# Changing a nanobody against Endonuclease VIII

Endonuclease VIII is a DNA repair enzyme that removes oxidized bases. The target here comes from Gammaproteobacteria and may be a single domain of the protein.

Target sequence: MPEGPEIRRAADKLEAAIKGEPLTDAWFAFPQLQPYQSLLIGQRVTHIATRGKALLTHFSGGLTLYSHNQLYGVWRVVDAGEQPASNRVLRVRLQTARKAILLYSASDIEMLTAEQVAHHPFLLRVGQMCWI

Starting nanobody (VHH): QVQLVESGGGLVQPGGSLRLSCAASGFIFRISAMGWYRQAPGKQRELVARFIRGDGAYYADSVKGRFTISGDNAKNTVYLQMNSLKPEDTAVYYCNANELDLGLPPKVFEYWGQGTQVTVSS

The site on the target includes a helical stretch (Pro35, Tyr36, Ser38, Leu39), a loop from Ile41 to Arg44, and nearby residues such as Leu63 and Thr113. Numbering runs sequentially along each chain and follows no antibody scheme.

All structures and binding effects here are computed predictions, not measurements. Each candidate is built from the best design so far and compared with it.

## p.Ile52Val and p.Tyr58Phe

What happens when the binder's CDR2 loop sheds a methyl group and a hydroxyl?

Result: a predicted gain, and both changes carry forward. Val52 keeps Ile52's contact with target Gly42 but drops Gln43. Phe58 holds on to target Pro22 and Gly42 and adds Thr24 and Ile41, while binder Leu47 loses Ile41. A less polar ring may suit this patch, though this pair cannot show which change matters.

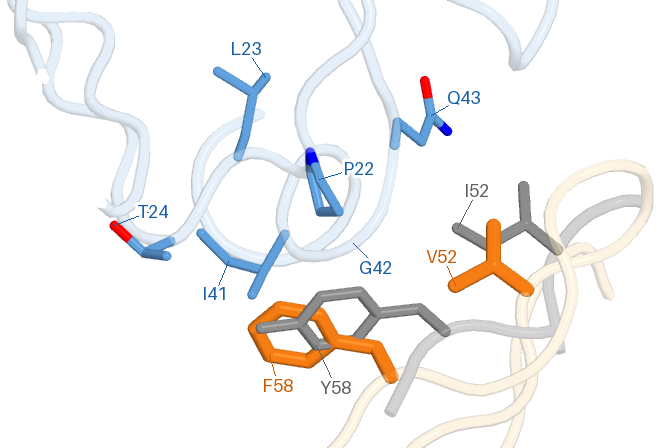
p.Tyr58Phe and p.Ile52Val, with old side chains gray, new ones orange, and target residues including Pro22, Thr24, Ile41 and Gly42 blue. Each close-up shows one of several predicted models, with close polar atoms joined by dashes; the text goes by what most predictions agree on, which may be fewer bonds.

## p.Ser32Phe and p.Pro106Leu

Do larger hydrophobic residues suit CDR1 and CDR3?

Result: a large predicted loss. Ser32 only grazes target Leu39, but Pro106 nestles against target Tyr36, Leu63 and Thr113, and its backbone hydrogen-bonds to Tyr36. The candidate has no reliable pose, plausibly because that packing is disturbed.

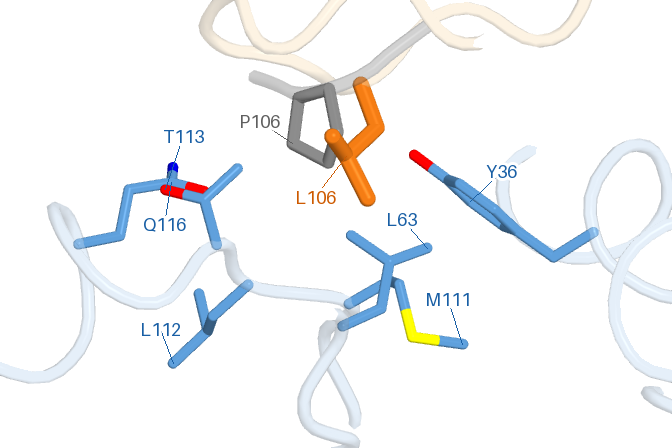
p.Pro106Leu overlaid on the earlier pose, near target Tyr36, Leu63 and Thr113.

## p.Lys107Phe and p.Val108Tyr

How does CDR3 fare with adjacent aromatic rings?

Result: the pair is computed to be strongly unfavorable. Lys107 merely brushes target Tyr36, whereas Val108 fits against Pro35, Tyr36 and Leu39. Tyrosine may be too big there, but no dependable complex emerges to check.

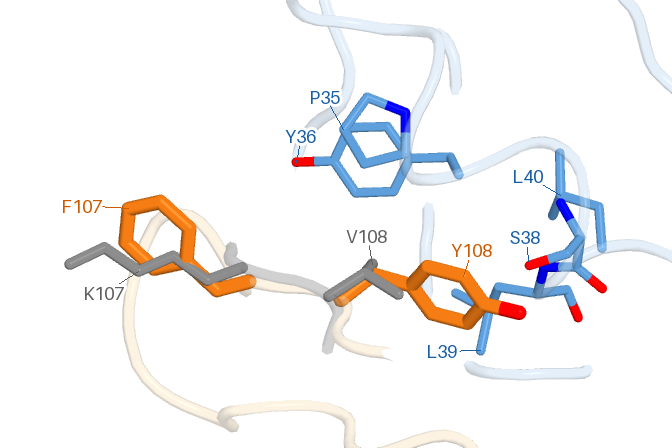
p.Val108Tyr and p.Lys107Phe on the earlier pose, beside target Pro35, Tyr36 and Leu39.

## p.Asn98Glu and p.Gly103Ile

What about an acid and a branched side chain in CDR3?

Result: a large predicted loss, with the binder's placement uncertain. Asn98 hydrogen-bonds to target Ser38 and rests on Leu39, while Gly103 skims target Thr113 and Gln116. Either a charge beside leucine or the loss of glycine's flexibility could be responsible.

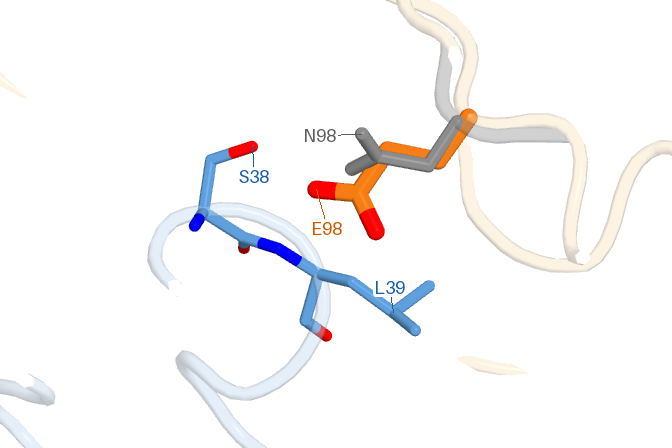
p.Asn98Glu on the earlier pose, with target Ser38 and Leu39.

## p.Val52Trp

How does the largest side chain do at this CDR2 position?

Result: it is computed to be highly unfavorable. Val52 lies against target Gly42, which has only backbone to offer. Tryptophan yields no trustworthy pose, suggesting little room for its double ring.

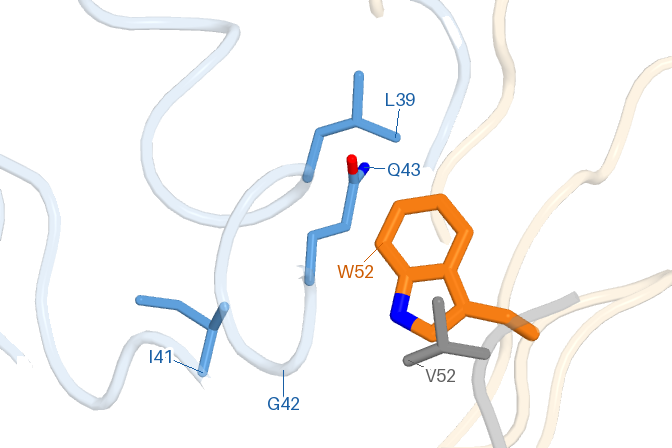
p.Val52Trp near target Ile41, Gly42 and Gln43.

## p.Asp55Ser and p.Gly103Arg

What if CDR2 gives up a negative charge and CDR3 takes a positive one?

Result: a predicted loss, and a different pose. Asp55 makes a salt bridge with target Arg44 and a hydrogen bond to Ser60. Ser55 makes neither and just grazes target Ala114. Arg103 finds no steady partner, so it appears to offer no compensation.

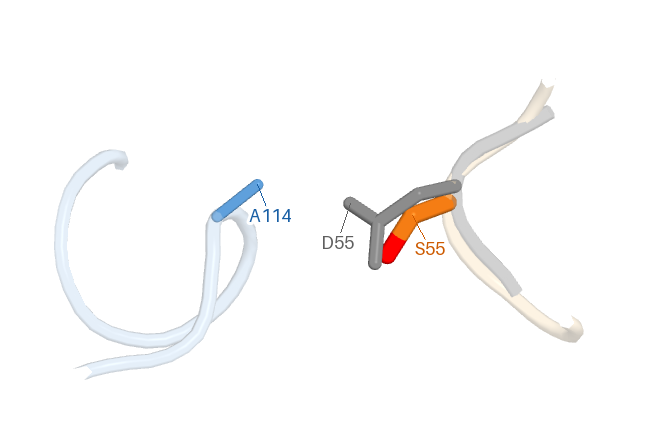
p.Asp55Ser near target Ala114, with the old binder overlaid on the new pose.

## p.Phe58Asn and p.Pro106Ile

Can open chains stand in for rings in CDR2 and CDR3?

Result: the predicted loss is large, and no clear pose remains. The changes remove both Phe58's broad contact around target Pro22 and Ile41 and proline's fit against target Tyr36. Either could explain the outcome.

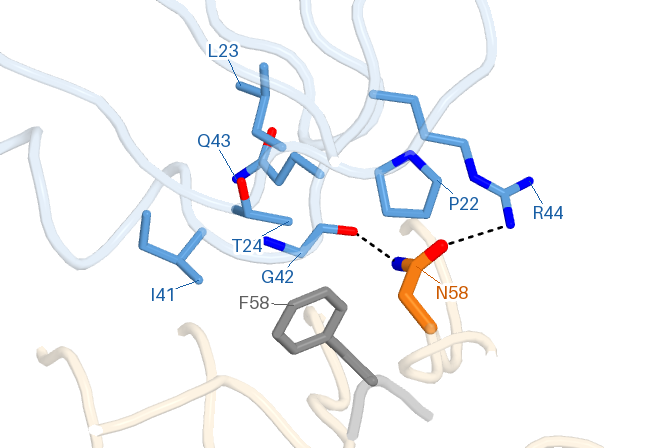
p.Phe58Asn beside target Pro22, Thr24, Ile41 and Gly42.

## p.Pro106Arg

What does arginine alone do at this CDR3 position?

Result: it is computed to be strongly unfavorable. A long, charged chain replaces the compact ring beside target Tyr36 and Leu63, and the binder cannot be placed reliably. This largely nonpolar patch may need proline's shape, its rigidity, or both.

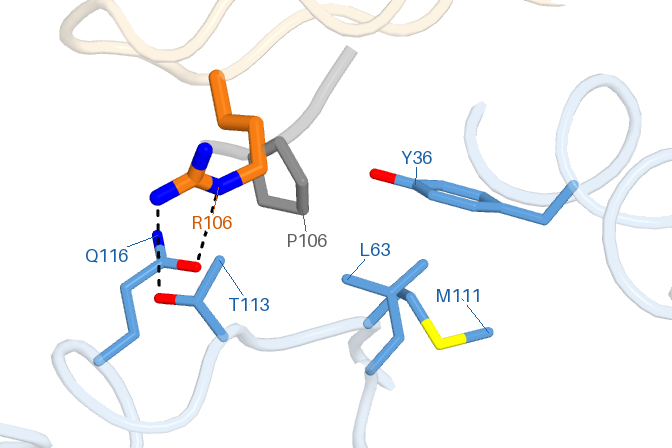
p.Pro106Arg with target Tyr36, Leu63, Met111 and Thr113.

## p.Asp55Pro and p.Lys107Met

How does the binder respond when charges in CDR2 and CDR3 turn nonpolar?

Result: a large predicted loss, without a settled pose. Proline cannot reproduce Asp55's bonds to target Arg44 and Ser60, and may bend the loop. Lys107 has little contact to lose, though its change could contribute.

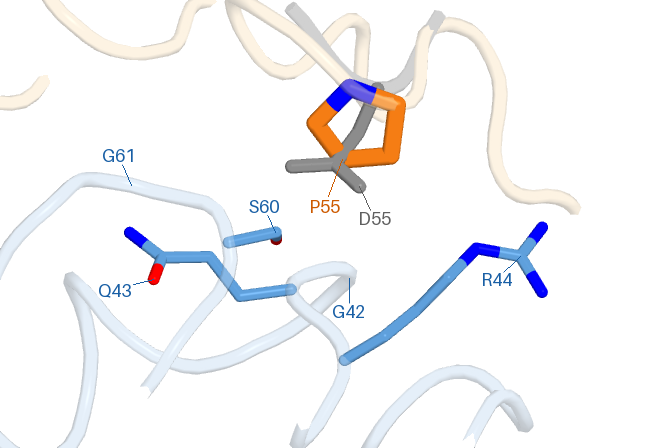
p.Asp55Pro near target Arg44 and Ser60.

## p.Arg50His

Can histidine take over from arginine in CDR2?

Result: the swap is computed to be very unfavorable. Arg50 hydrogen-bonds to the backbone of target Ser38 and leans on Ile41. Histidine probably lacks the reach to do likewise, and the model finds no convincing pose.

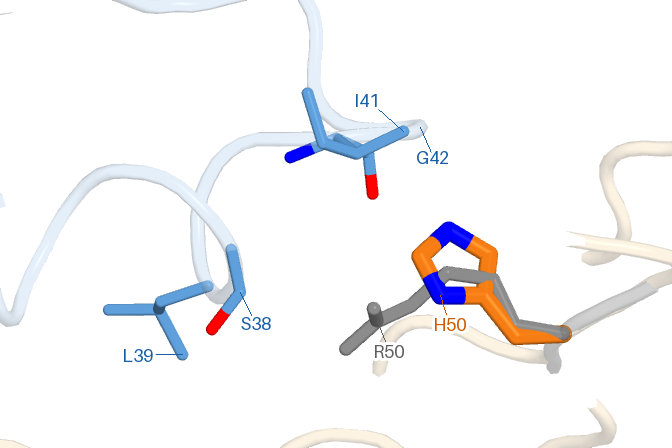
p.Arg50His on the earlier pose, near target Ser38 and Ile41.

## p.Leu104Pro

What does another proline do to CDR3?

Result: a predicted gain, so Pro104 joins the best design so far. Leucine and proline both rest on target Gln116, so contacts do not explain the difference. Proline restricts the backbone and may hold the loop in a suitable shape.

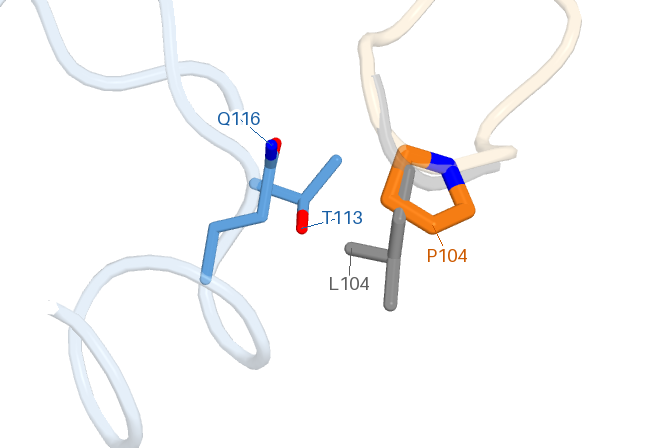
p.Leu104Pro beside target Thr113 and Gln116.

## p.Arg50Ser and p.Leu100Met

How does a short polar residue in CDR2 combine with a flexible one in CDR3?

Result: a large predicted loss, leaving the pose unresolved. Arg50 reaches the backbone of target Ser38 and Ile41, a gap serine is unlikely to span. Methionine may also unsettle Leu100's contact with target Leu63.

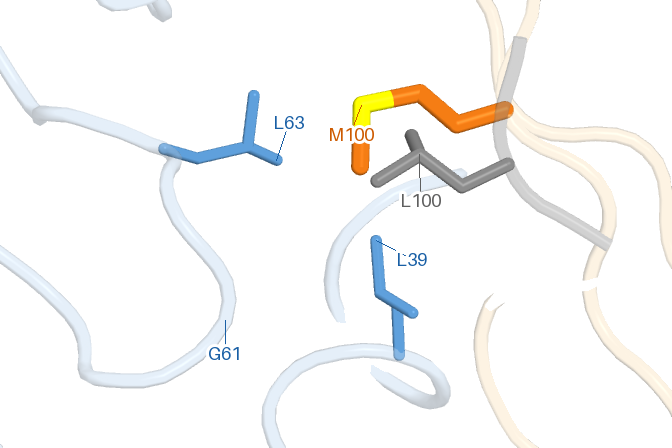
p.Leu100Met near target Leu39, Gly61 and Leu63.

## p.Pro106Asp

Does a short, negative side chain suit this CDR3 position?

Result: it is computed to be strongly unfavorable, with no reliable pose. Both signs of charge now fare poorly beside target Tyr36 and Leu63, which points to the loss of proline's nonpolar ring.

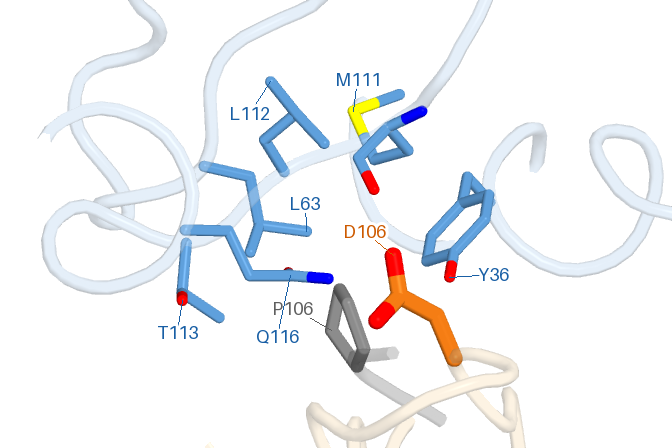
p.Pro106Asp on the earlier pose, near target Tyr36, Leu63 and Met111.

## p.Leu100Trp and p.Pro106Asn

What about a bulky aromatic and a neutral amide in CDR3?

Result: another large predicted loss. Leu100 and Pro106 both sit by target Leu63, and replacing them leaves no dependable pose. Removing proline may be enough to explain this, so tryptophan's own effect is unknown.

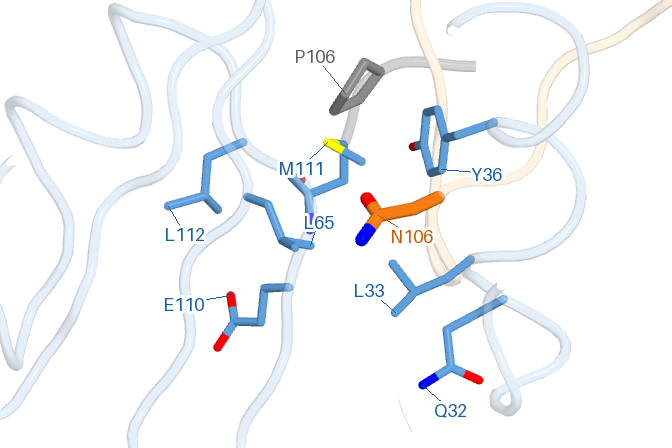
p.Pro106Asn on the earlier pose, with target Leu33, Tyr36 and Met111.

## p.Ile28Thr

Does a more polar residue in CDR1 matter?

Result: the change is computed to be favorable and is kept. Neither isoleucine nor threonine touches the target steadily here, so the contacts offer no explanation.

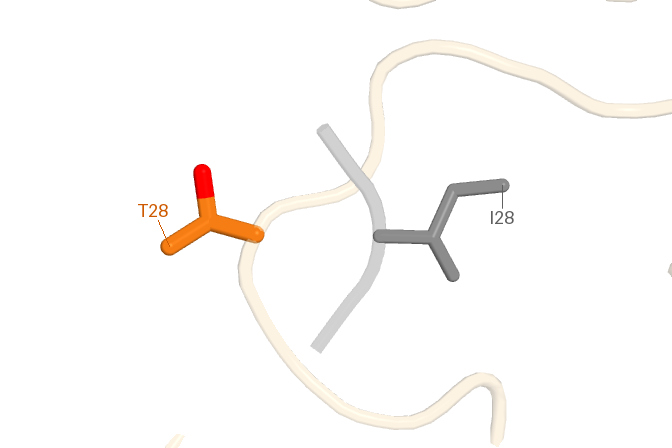
p.Ile28Thr, with the old binder overlaid on the new pose and no target residue close enough to draw.

## p.Phe58Tyr

What if this CDR2 ring gets its hydroxyl back?

Result: a large predicted loss. Tyr58 retains target Pro22 and Gly42 but loses Thr24 and Ile41, and binder Val52 shifts from target Gly42 to Gln43. This isolates the hydroxyl, which seems to keep the ring from settling fully onto the patch.

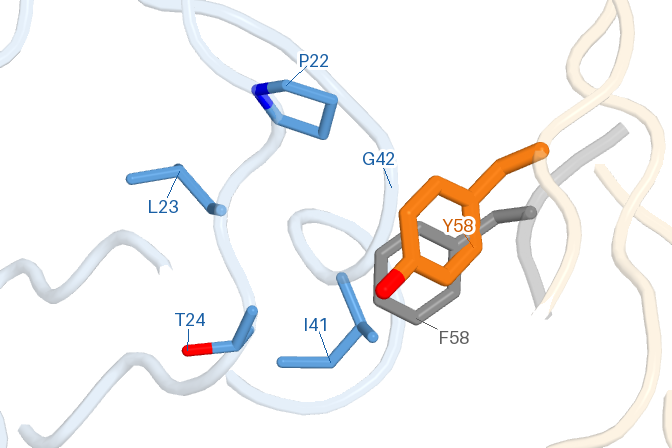
p.Phe58Tyr beside target Pro22, Thr24, Ile41 and Gly42.

## p.Asn98Ile and p.Glu110Lys

How do a hydrophobic swap and a charge reversal play out in CDR3?

Result: a predicted gain, and both changes stay. Asn98 and Glu110 each hydrogen-bond to target Ser38. Ile98 instead presses against Ser38 and Leu39, while Lys110 scarcely reaches Ser38. Binder Arg50 picks up a hydrogen bond to that serine, and binder Leu100 regains contact with target Leu63. Better packing may outweigh the lost bonds, but neither change can be credited alone.

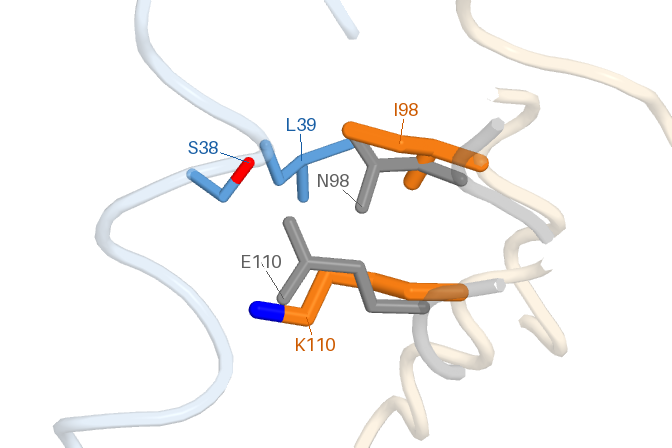
p.Asn98Ile and p.Glu110Lys with target Ser38 and Leu39.

## p.Val52Pro

Does a rigid ring suit this CDR2 position?

Result: it is computed to be unfavorable. Pro52 only skims target Gly42, where valine sits snugly. Binder Arg50 also loses its hydrogen bonds to the target's Ser38 side chain and Ile41 backbone, suggesting that proline distorts the loop.

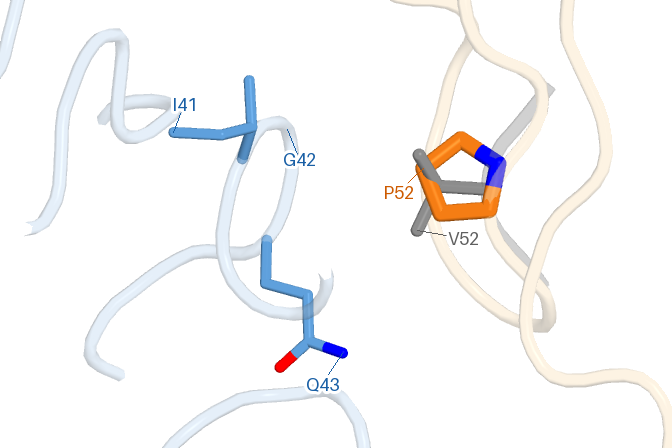
p.Val52Pro near target Ile41, Gly42 and Gln43.

## The final design

The best design overall carries p.Ile28Thr, p.Ile52Val, p.Tyr58Phe, p.Asn98Ile, p.Leu104Pro and p.Glu110Lys. It shows a large predicted gain over the start, with a confidently modelled interface.

Final sequence: QVQLVESGGGLVQPGGSLRLSCAASGFTFRISAMGWYRQAPGKQRELVARFVRGDGAFYADSVKGRFTISGDNAKNTVYLQMNSLKPEDTAVYYCNAIELDLGPPPKVFKYWGQGTQVTVSS

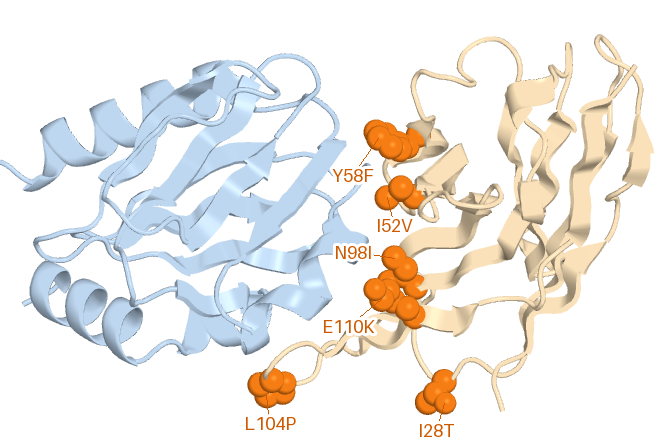
The final complex, with the target pale blue, the binder pale orange and changed side chains as orange spheres.

## What this target wants from a binder

In CDR2, the predictions favor a long hydrogen-bond donor, Arg50, for target Ser38 and Ile41, and a compact Val52 against target Gly42. They prefer Phe58's hydroxyl-free ring over target Pro22, Thr24 and Ile41. An acidic Asp55 facing target Arg44 also looks useful, though that evidence comes from paired changes.

In CDR3, they favor modestly sized nonpolar residues around target Tyr36, Leu39 and Leu63. Pro106 has the clearest support, while the case for Ile98, Leu100 and Val108 rests on contacts and paired changes. Proline is also preferred to leucine at binder position 104.

The predictions argue against replacing Pro106, shortening Arg50, putting tryptophan or proline at binder position 52, or restoring the hydroxyl at position 58.